Scientist: The target is a DUF3658 domain-containing protein from Variovorax: MPRRCKVFGRIWPEADVHPGHASWGFRTMTDNDTFDTELSPAEREQVARLPESDLALIDAALLSQVTGQWRKVARVVGMAMLSMPDHTEDVPDAFFARRVALLVESGRLESQGDLRRMRFSEVRWRSA

The starting design is a nanobody, numbered sequentially rather than by an antibody scheme: EVQLVESGGGLVQAGGSLRLSCVASGISDDDSIVAWYRQPPGNERDWVATIFNDEPKLADSVKGRFTVSRDNAKNTLYLQMNSLEPEDTATYYCWDFEDDIWGQGTLVTVSS

The two are predicted to dock like this:
């Protein structure tokens, strides 16, 4: 069954802030205190229930977006999420970003930048 | 820096059509992930449509009525809205996932 794409379900608080502008004295959460790899308690419970077959699908989707050239982790994550089947539509982008970090740690990928911040890090295939 | 500007909103009768545009300026990748969202009055912002590698993805509430397309030569994402209903009344925004940049929004009002 088609579902709302969860990559776009990270909604900023709407009170007094529109995208593309900032009101004086109000900010969203500071980027320095929140990493893109953080999961809420509800998200941690959701991802804990994922079967190994879904983890494999997520990893395969991420790897399909990697090339020999440096690519922003946010791009890899976003494209992977859009390629996923509907039953995984609720898996948060933070979990995809965690899987990228695991693929780097396991030696599958090279990285540069801060993997906890997917818009400020890049990955590529590891050179032989 | 990437900036997004929406346009094409307005007042339309139920059953009518509108086409919205989202123009990207600055350094932008031709295959970046850009999406349409809408915020009905007094409600949360909801996903509407995304296009990736020329493949559209649409929310269930708009499938069959809306289409999304991209003109890479103009760095423009389009949302074609047909068979509009009063519940489609909202401010429509485009969003660039990679850079976390939103446009200012364009208001669509569908009268019965």
């Amino acid at each position: 069954m088609p579902r709302r794409c969860k990559v776009f379900g990270r909604i900023w608080p709407e009170a007094d802030v529109h995208p593309g502008h900032a009101s004086w004295g109000f900010r969203t959460m500071t980027d320095n205190d929140t990493f893109d790899t953080e999961l809420s308690p509800a998200e941690r419970e959701q991802v804990a229930r994922l079967p190994e077959s879904d983890l494999a699908l997520i990893d395969a989707a991420l790897l399909s977006q990697v090339t020999g050239q440096w690519r922003k982790v946010a791009r890899v994550v976003g494209m992977a999420m859009l390629s996923m089947p509907d039953h995984t539509e609720d898996v948060p982008d933070a979990f995809f970003a965690r899987r990228v970090a695991l693929l780097v740690e396991s030696g599958r990928l090279e990285s540069q930048g801060d993997l906890r911040r997917m818009r400020f890090s890049e990955v590529r295939w590891r050179s032989a | 820096e990437v900036q997004l500007v929406e346009s094409g909103g307005g007042l339309v009768q139920a059953g009518g059509s509108l086409r919205l545009s989202c123009v990207a300026s600055g350094i932008s990748d031709d295959d970046s992930i850009v999406a349409w969202y809408r915020q009905p009055p007094g409600n949360e912002r909801d996903w509407v449509a995304t296009i990736f590698n020329d493949e559209p993805k649409l929310a269930d509430s708009v499938k069959g009525r809306f289409t999304v397309s991209r003109d890479n030569a103009k760095n423009t994402l389009y949302l074609q809205m047909n068979s509009l209903e009063p519940e489609d009344t909202a401010t429509y925004y485009c969003w660039d996932f990679e850079d976390d940049i939103w446009g200012q929004g364009t208001l669509v009002t569908v009268s019965s």

How does it sit?

Colleague: All structures here are modeled, so every effect on binding is a prediction, not a measurement. The binder's I33, F52 and F97 cover a helical patch formed by target A74, G78, M79 and L82, while several binder side chains surround the target's loop residue F8. Binder D29, D31 and E98 form salt bridges with target R75, and binder D99 forms one with target K72.

Scientist: Are D31N and F52E together expected to increase affinity?

Colleague: No; a decrease is expected, and the variant has no reliable pose. D31N removes a charge that pairs with target R75, and F52E puts a charge where a ring lay against target M79 and L82. Either could be costly. The starting design remains the reference, our best so far.

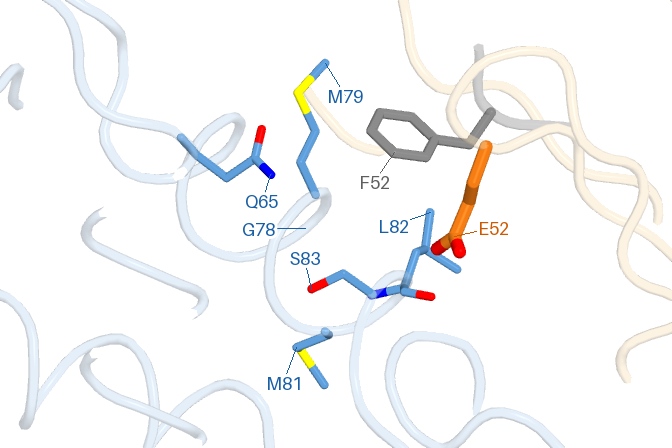
F52E, overlaid on the earlier pose near target M79 and L82, with the old side chain gray, the new one orange and target residues blue. Each close-up shows one of several predicted models, with close polar atoms joined by dashes; only those that persist from model to model count as bonds in the text.

Scientist: Are D99P and D100W favourable or unfavourable?

Colleague: Strongly unfavourable in the prediction, with no trustworthy placement. Binder D99 had paired with target K72, and D100 had rested against target R119. Losing two acids beside these basic residues may hurt, as may constraining CDR3 with proline.

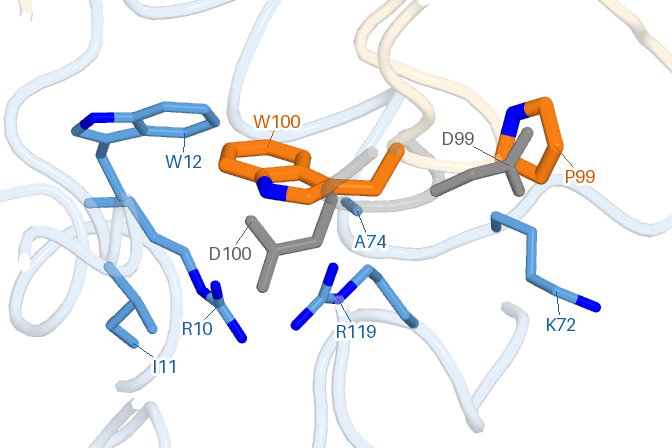
D99P and D100W near target R10, K72 and R119.

Scientist: Does the binder bind better with F52G and E98L?

Colleague: Yes, it is predicted to bind far better, and this becomes the reference. L98 gives up the salt bridge to target R75 but packs against it and A74, keeping the backbone hydrogen bond to target R119. G52 only grazes target L82. The binder shifts, losing its bridge to target K72, while its K57 reaches target D86 and the backbone of M84. Removing the ring may allow this reseating, though neither change is isolated.

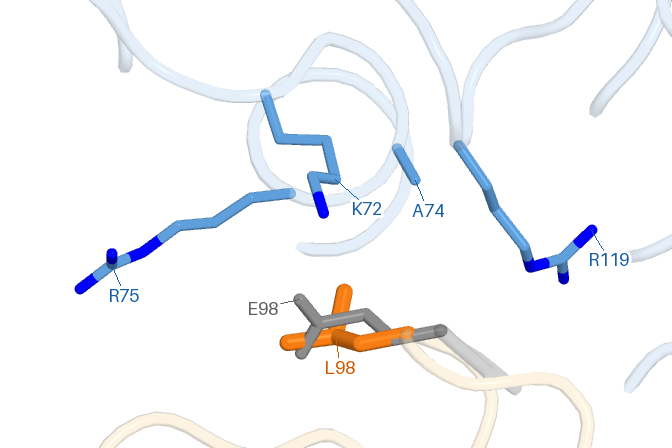
E98L beside target A74, R75 and R119.

Scientist: How would you classify T50R, K57R and W95F: enhancing, neutral or detrimental?

Colleague: Detrimental, as modeled. R50 adds target F8 to its L82 contact, and F95, like the tryptophan, makes little contact. R57 keeps the salt bridge to target D86 but loses the L82 packing and M84 hydrogen bond, and binder R45 leaves target W12. Those losses may outweigh the gain.

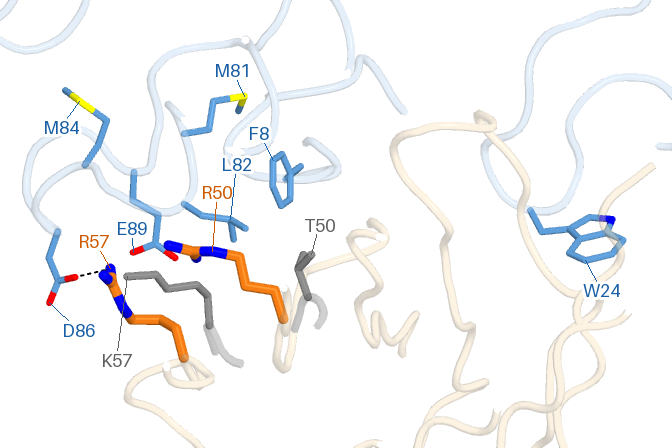
K57R and T50R near target F8, L82, M84 and D86.

Scientist: What is your verdict on W95H, F97Q and I101Q?

Colleague: Unfavourable; predicted binding drops sharply. Binder positions 95 and 101 make little or no contact before or after. Q97 gains a hydrogen bond to target R119 and contact with F8, but abandons target A74, G78 and M118. Uncovering that nonpolar patch is a plausible cause.

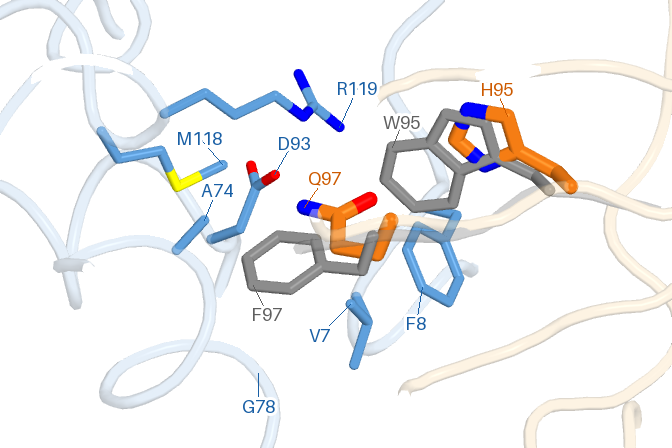
F97Q and W95H near target F8, A74, G78 and R119.

Scientist: Would K57V with W95Q be a gain or a loss?

Colleague: A predicted loss. Valine still touches target L82 but cannot hydrogen-bond to M84 or pair with D86. Position 95 stays marginal, and the return of binder D99's bridge to target K72 apparently does not compensate.

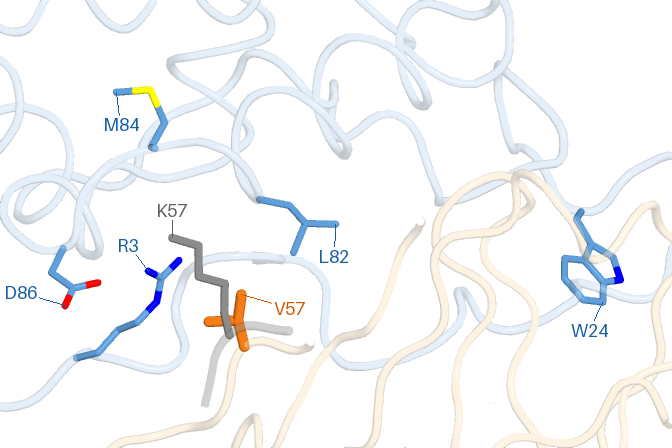
K57V near target L82, M84 and D86.

Scientist: Is F97P expected to raise affinity?

Colleague: No; a large decrease is expected, with no dependable pose. Proline removes the ring covering target A74, G78 and M118. It also lacks an amide hydrogen, which could disrupt the backbone hydrogen bond to target R119.

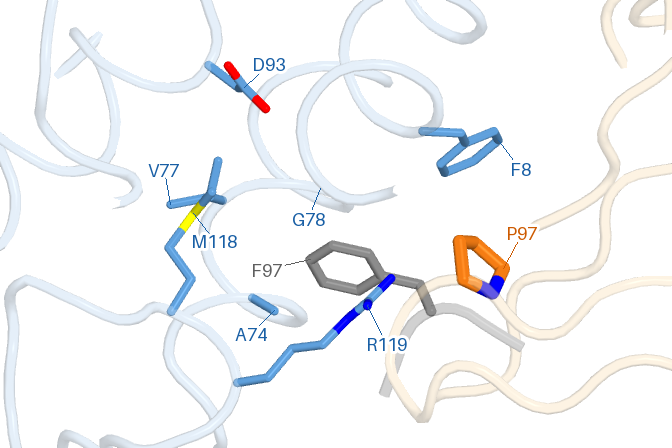
F97P near target A74, G78, M118 and R119.

Scientist: Is P56T favourable or unfavourable?

Colleague: Favourable in the model, so it joins the reference. Neither residue at this CDR2 position holds a steady contact with the target. The pose shifts, but the contacts do not explain the gain.

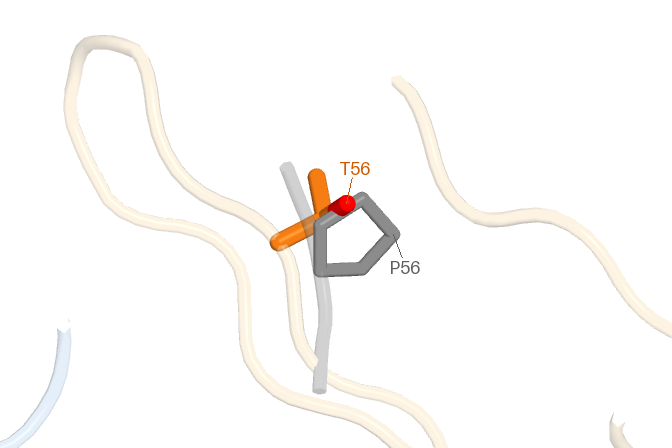
P56T, with no target residue close enough to draw.

Scientist: Is binding better with N53K, K57N and D100S?

Colleague: No, it is predicted to be much worse, and the pose is uncertain. The changes remove charges behind two salt bridges, binder K57 to target D86 and binder D100 to target R10. N53K also places a positive charge near target R75. Their separate costs are unknown.

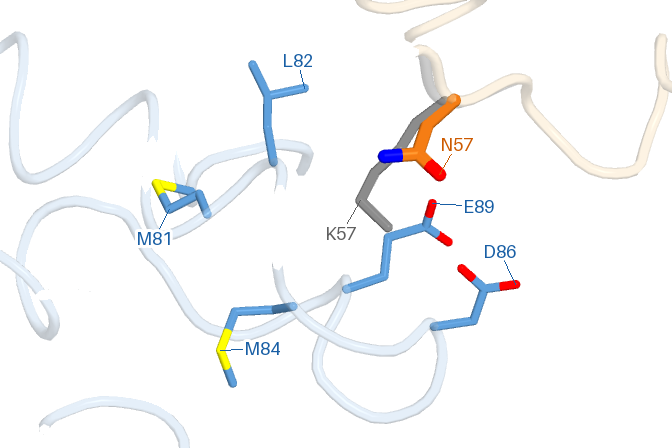
K57N, overlaid on the earlier pose near target L82, M84 and D86.

Scientist: How would you classify E55I?

Colleague: Neutral, by prediction, so the reference stands. Both side chains lie against target L82. As the pose shifts, binder D29 replaces D31 in the bridge to target R75, binder N53 gains target M79, and binder I33 loses target L82. These exchanges seem to balance.

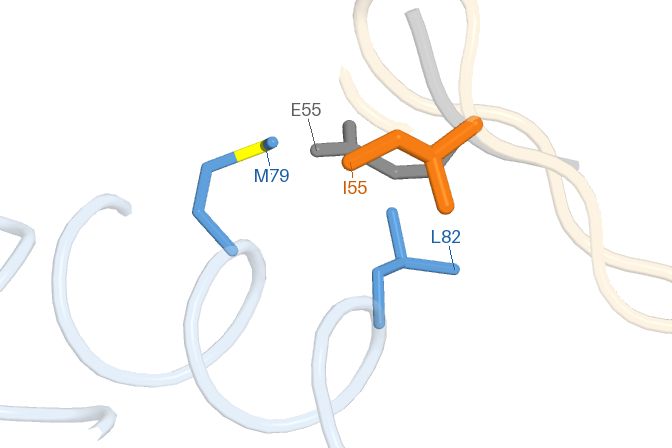
E55I beside target M79 and L82.

Scientist: What verdict would you give F97H?

Colleague: Unfavourable; computed binding goes down. Histidine keeps target A74 and G78, adding contact with F26 and a hydrogen bond to A74's backbone. However, it loses target M118, and binder L98 loses its hydrogen bond to target R119. A more polar ring appears to suit this site less well.

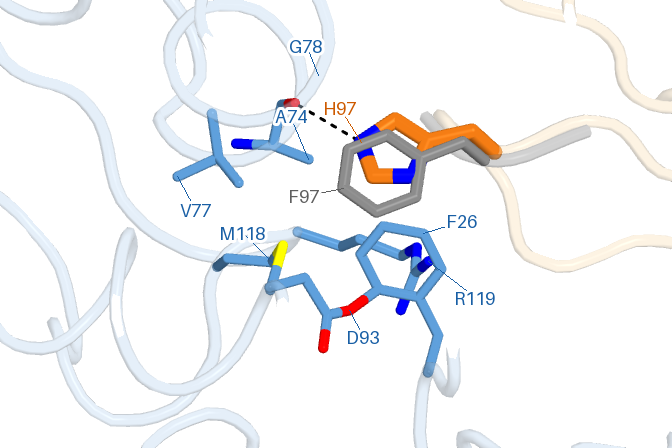
F97H near target F26, A74, G78 and M118.

Scientist: Would F97Y be a gain or a loss?

Colleague: A loss, in the prediction. Tyrosine keeps phenylalanine's contacts and adds target F8, while binder D29 gains a bridge to target R75. The contacts therefore offer no explanation, though burying a hydroxyl without a partner could carry a cost.

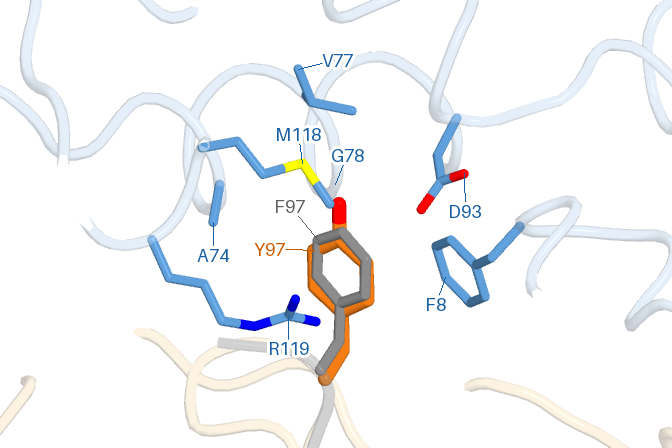
F97Y near target F8, A74, G78 and M118.

Scientist: Should G52I and D100F increase affinity?

Colleague: No; a steep decrease is expected, and no convincing pose emerges. Isoleucine adds bulk where glycine just brushed target L82. Phenylalanine replaces the acid that paired with target R10 and lay against R119. Crowding, the lost charge or both could be responsible.

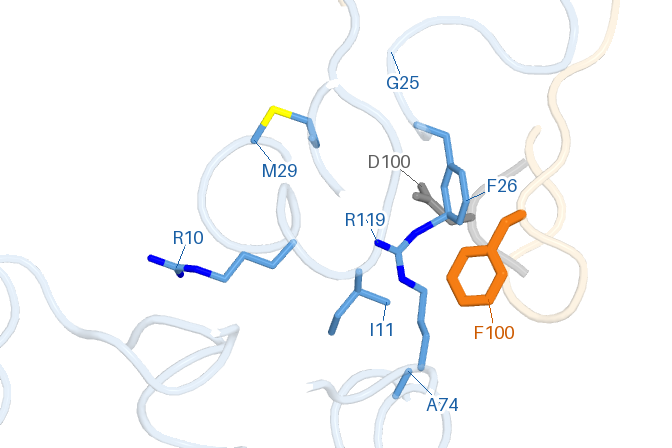
D100F near target R10, F26 and R119.

Scientist: Are I33Y and E55L favourable or unfavourable?

Colleague: Very unfavourable, as computed, despite added contacts. Y33 keeps target G78, M79 and L82, adding F8 and a hydrogen bond to G78's backbone. L55 adds target S83 to L82. The contacts do not account for the drop, but the larger ring may push the binder into a poorer position.

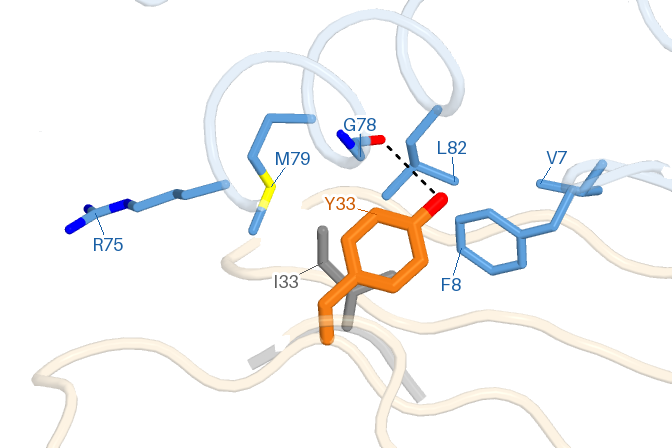
I33Y near target F8, G78, M79 and L82.

Scientist: Does the binder do better with T50Q?

Colleague: No, far worse in the prediction. Glutamine keeps target L82 but trades F8 for V7, and the binder shifts, bringing its I33 and F97 onto target F8. A long polar side chain may fit this nonpolar spot less well than compact threonine.

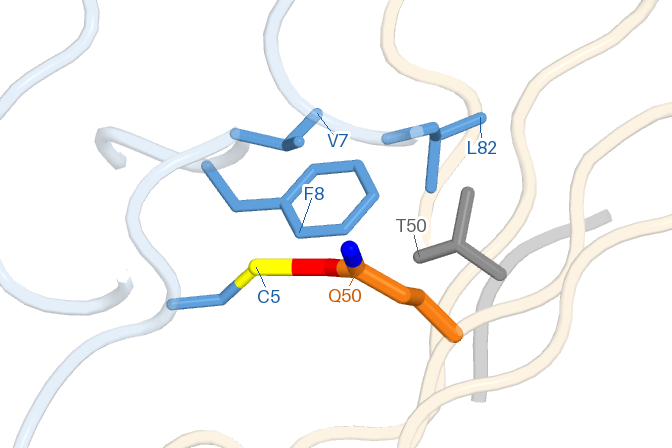
T50Q near target V7, F8 and L82.

Scientist: How would you classify S32P, E55I and D99N?

Colleague: Enhancing, as modeled, and all three enter the reference. P32 loses serine's faint contact with target M79, I55 only skims target M79 and L82, and N99 stays peripheral near target R119. Binder N53 gains target M79, and binder D31 swaps its salt bridge with target R75 for a backbone hydrogen bond. Binder I33 loses target L82, and binder L98 its bond to target R119. E55I alone looked neutral, so the gain presumably involves the other changes, perhaps through proline stiffening CDR1.

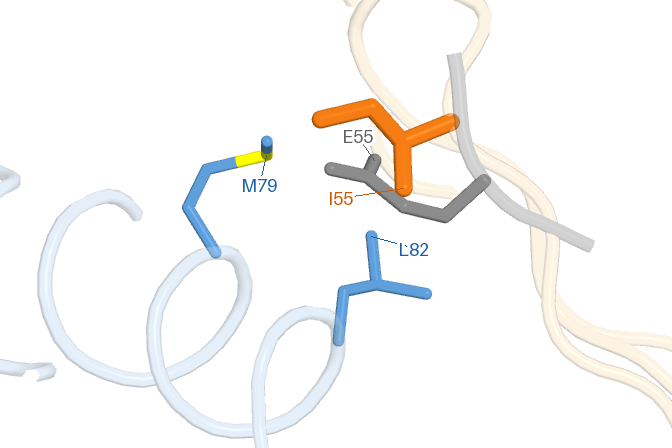
E55I near target M79 and L82.

Scientist: What is your verdict on G52F, F97Y and N99V?

Colleague: Unfavourable; predicted binding falls a long way. F52 packs against target M79 and L82, but binder I33 and N53 lose M79, and binder K63 loses its bridge to target D86. Y97 hydrogen-bonds to target A74's backbone while losing V77 and D93, and V99 remains marginal. F97Y also fared poorly alone, and renewed bulk at 52 may add to the cost.

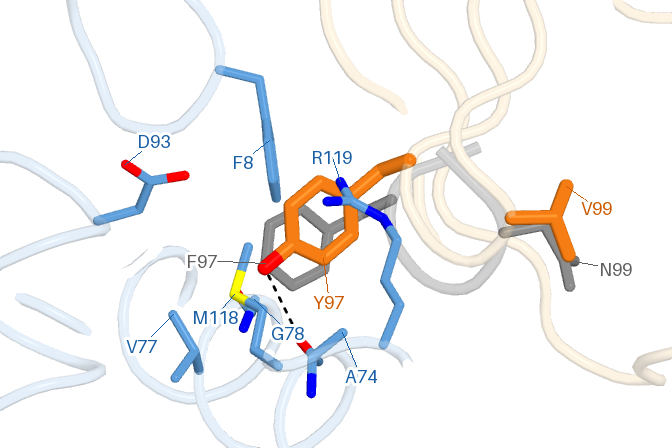
F97Y and N99V near target A74, V77, D93 and R119.

Scientist: Which design is best overall?

Colleague: The one carrying S32P, F52G, E55I, P56T, E98L and D99N: EVQLVESGGGLVQAGGSLRLSCVASGISDDDPIVAWYRQPPGNERDWVATIGNDITKLADSVKGRFTVSRDNAKNTLYLQMNSLEPEDTATYYCWDFLNDIWGQGTLVTVSS

It has a confidently modeled interface and is predicted to bind far better than the start.

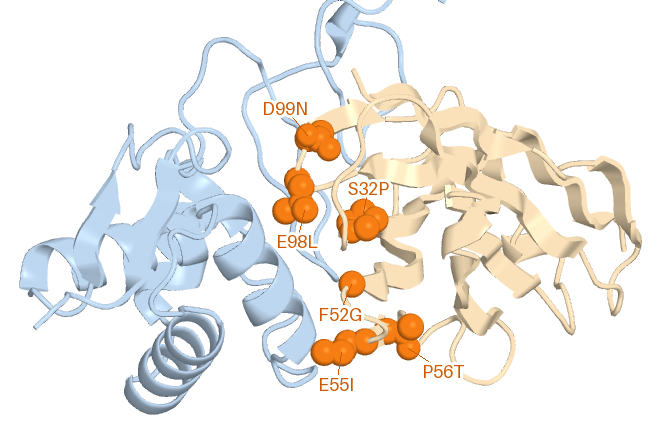
The final complex, with the target pale blue, the binder pale orange and side chains that differ from the start as orange spheres.

Scientist: So what does this target want from a binder?

Colleague: The predictions favor close nonpolar cover of its helix. Binder F97 is the clearest case, lying over target A74, V77, G78 and M118, with a backbone hydrogen bond to R119. Beside it they favor leucine at binder 98 against target A74 and R75, isoleucine at 33 on target G78 and M79, compact threonine at 50 on target L82, and glycine at 52. At the edges they favor lysine at binder 57, reaching target M84's backbone, and aspartate at 100 near target R119. Apart from positions 50 and 97, these preferences rest on combined changes.

The predictions argue against polar groups or proline at 97, long polar side chains at 50, and probably extra bulk at 33 or 52. Added contacts alone are a poor guide, and a change away from the contact surface, such as P56T, can still improve predicted binding.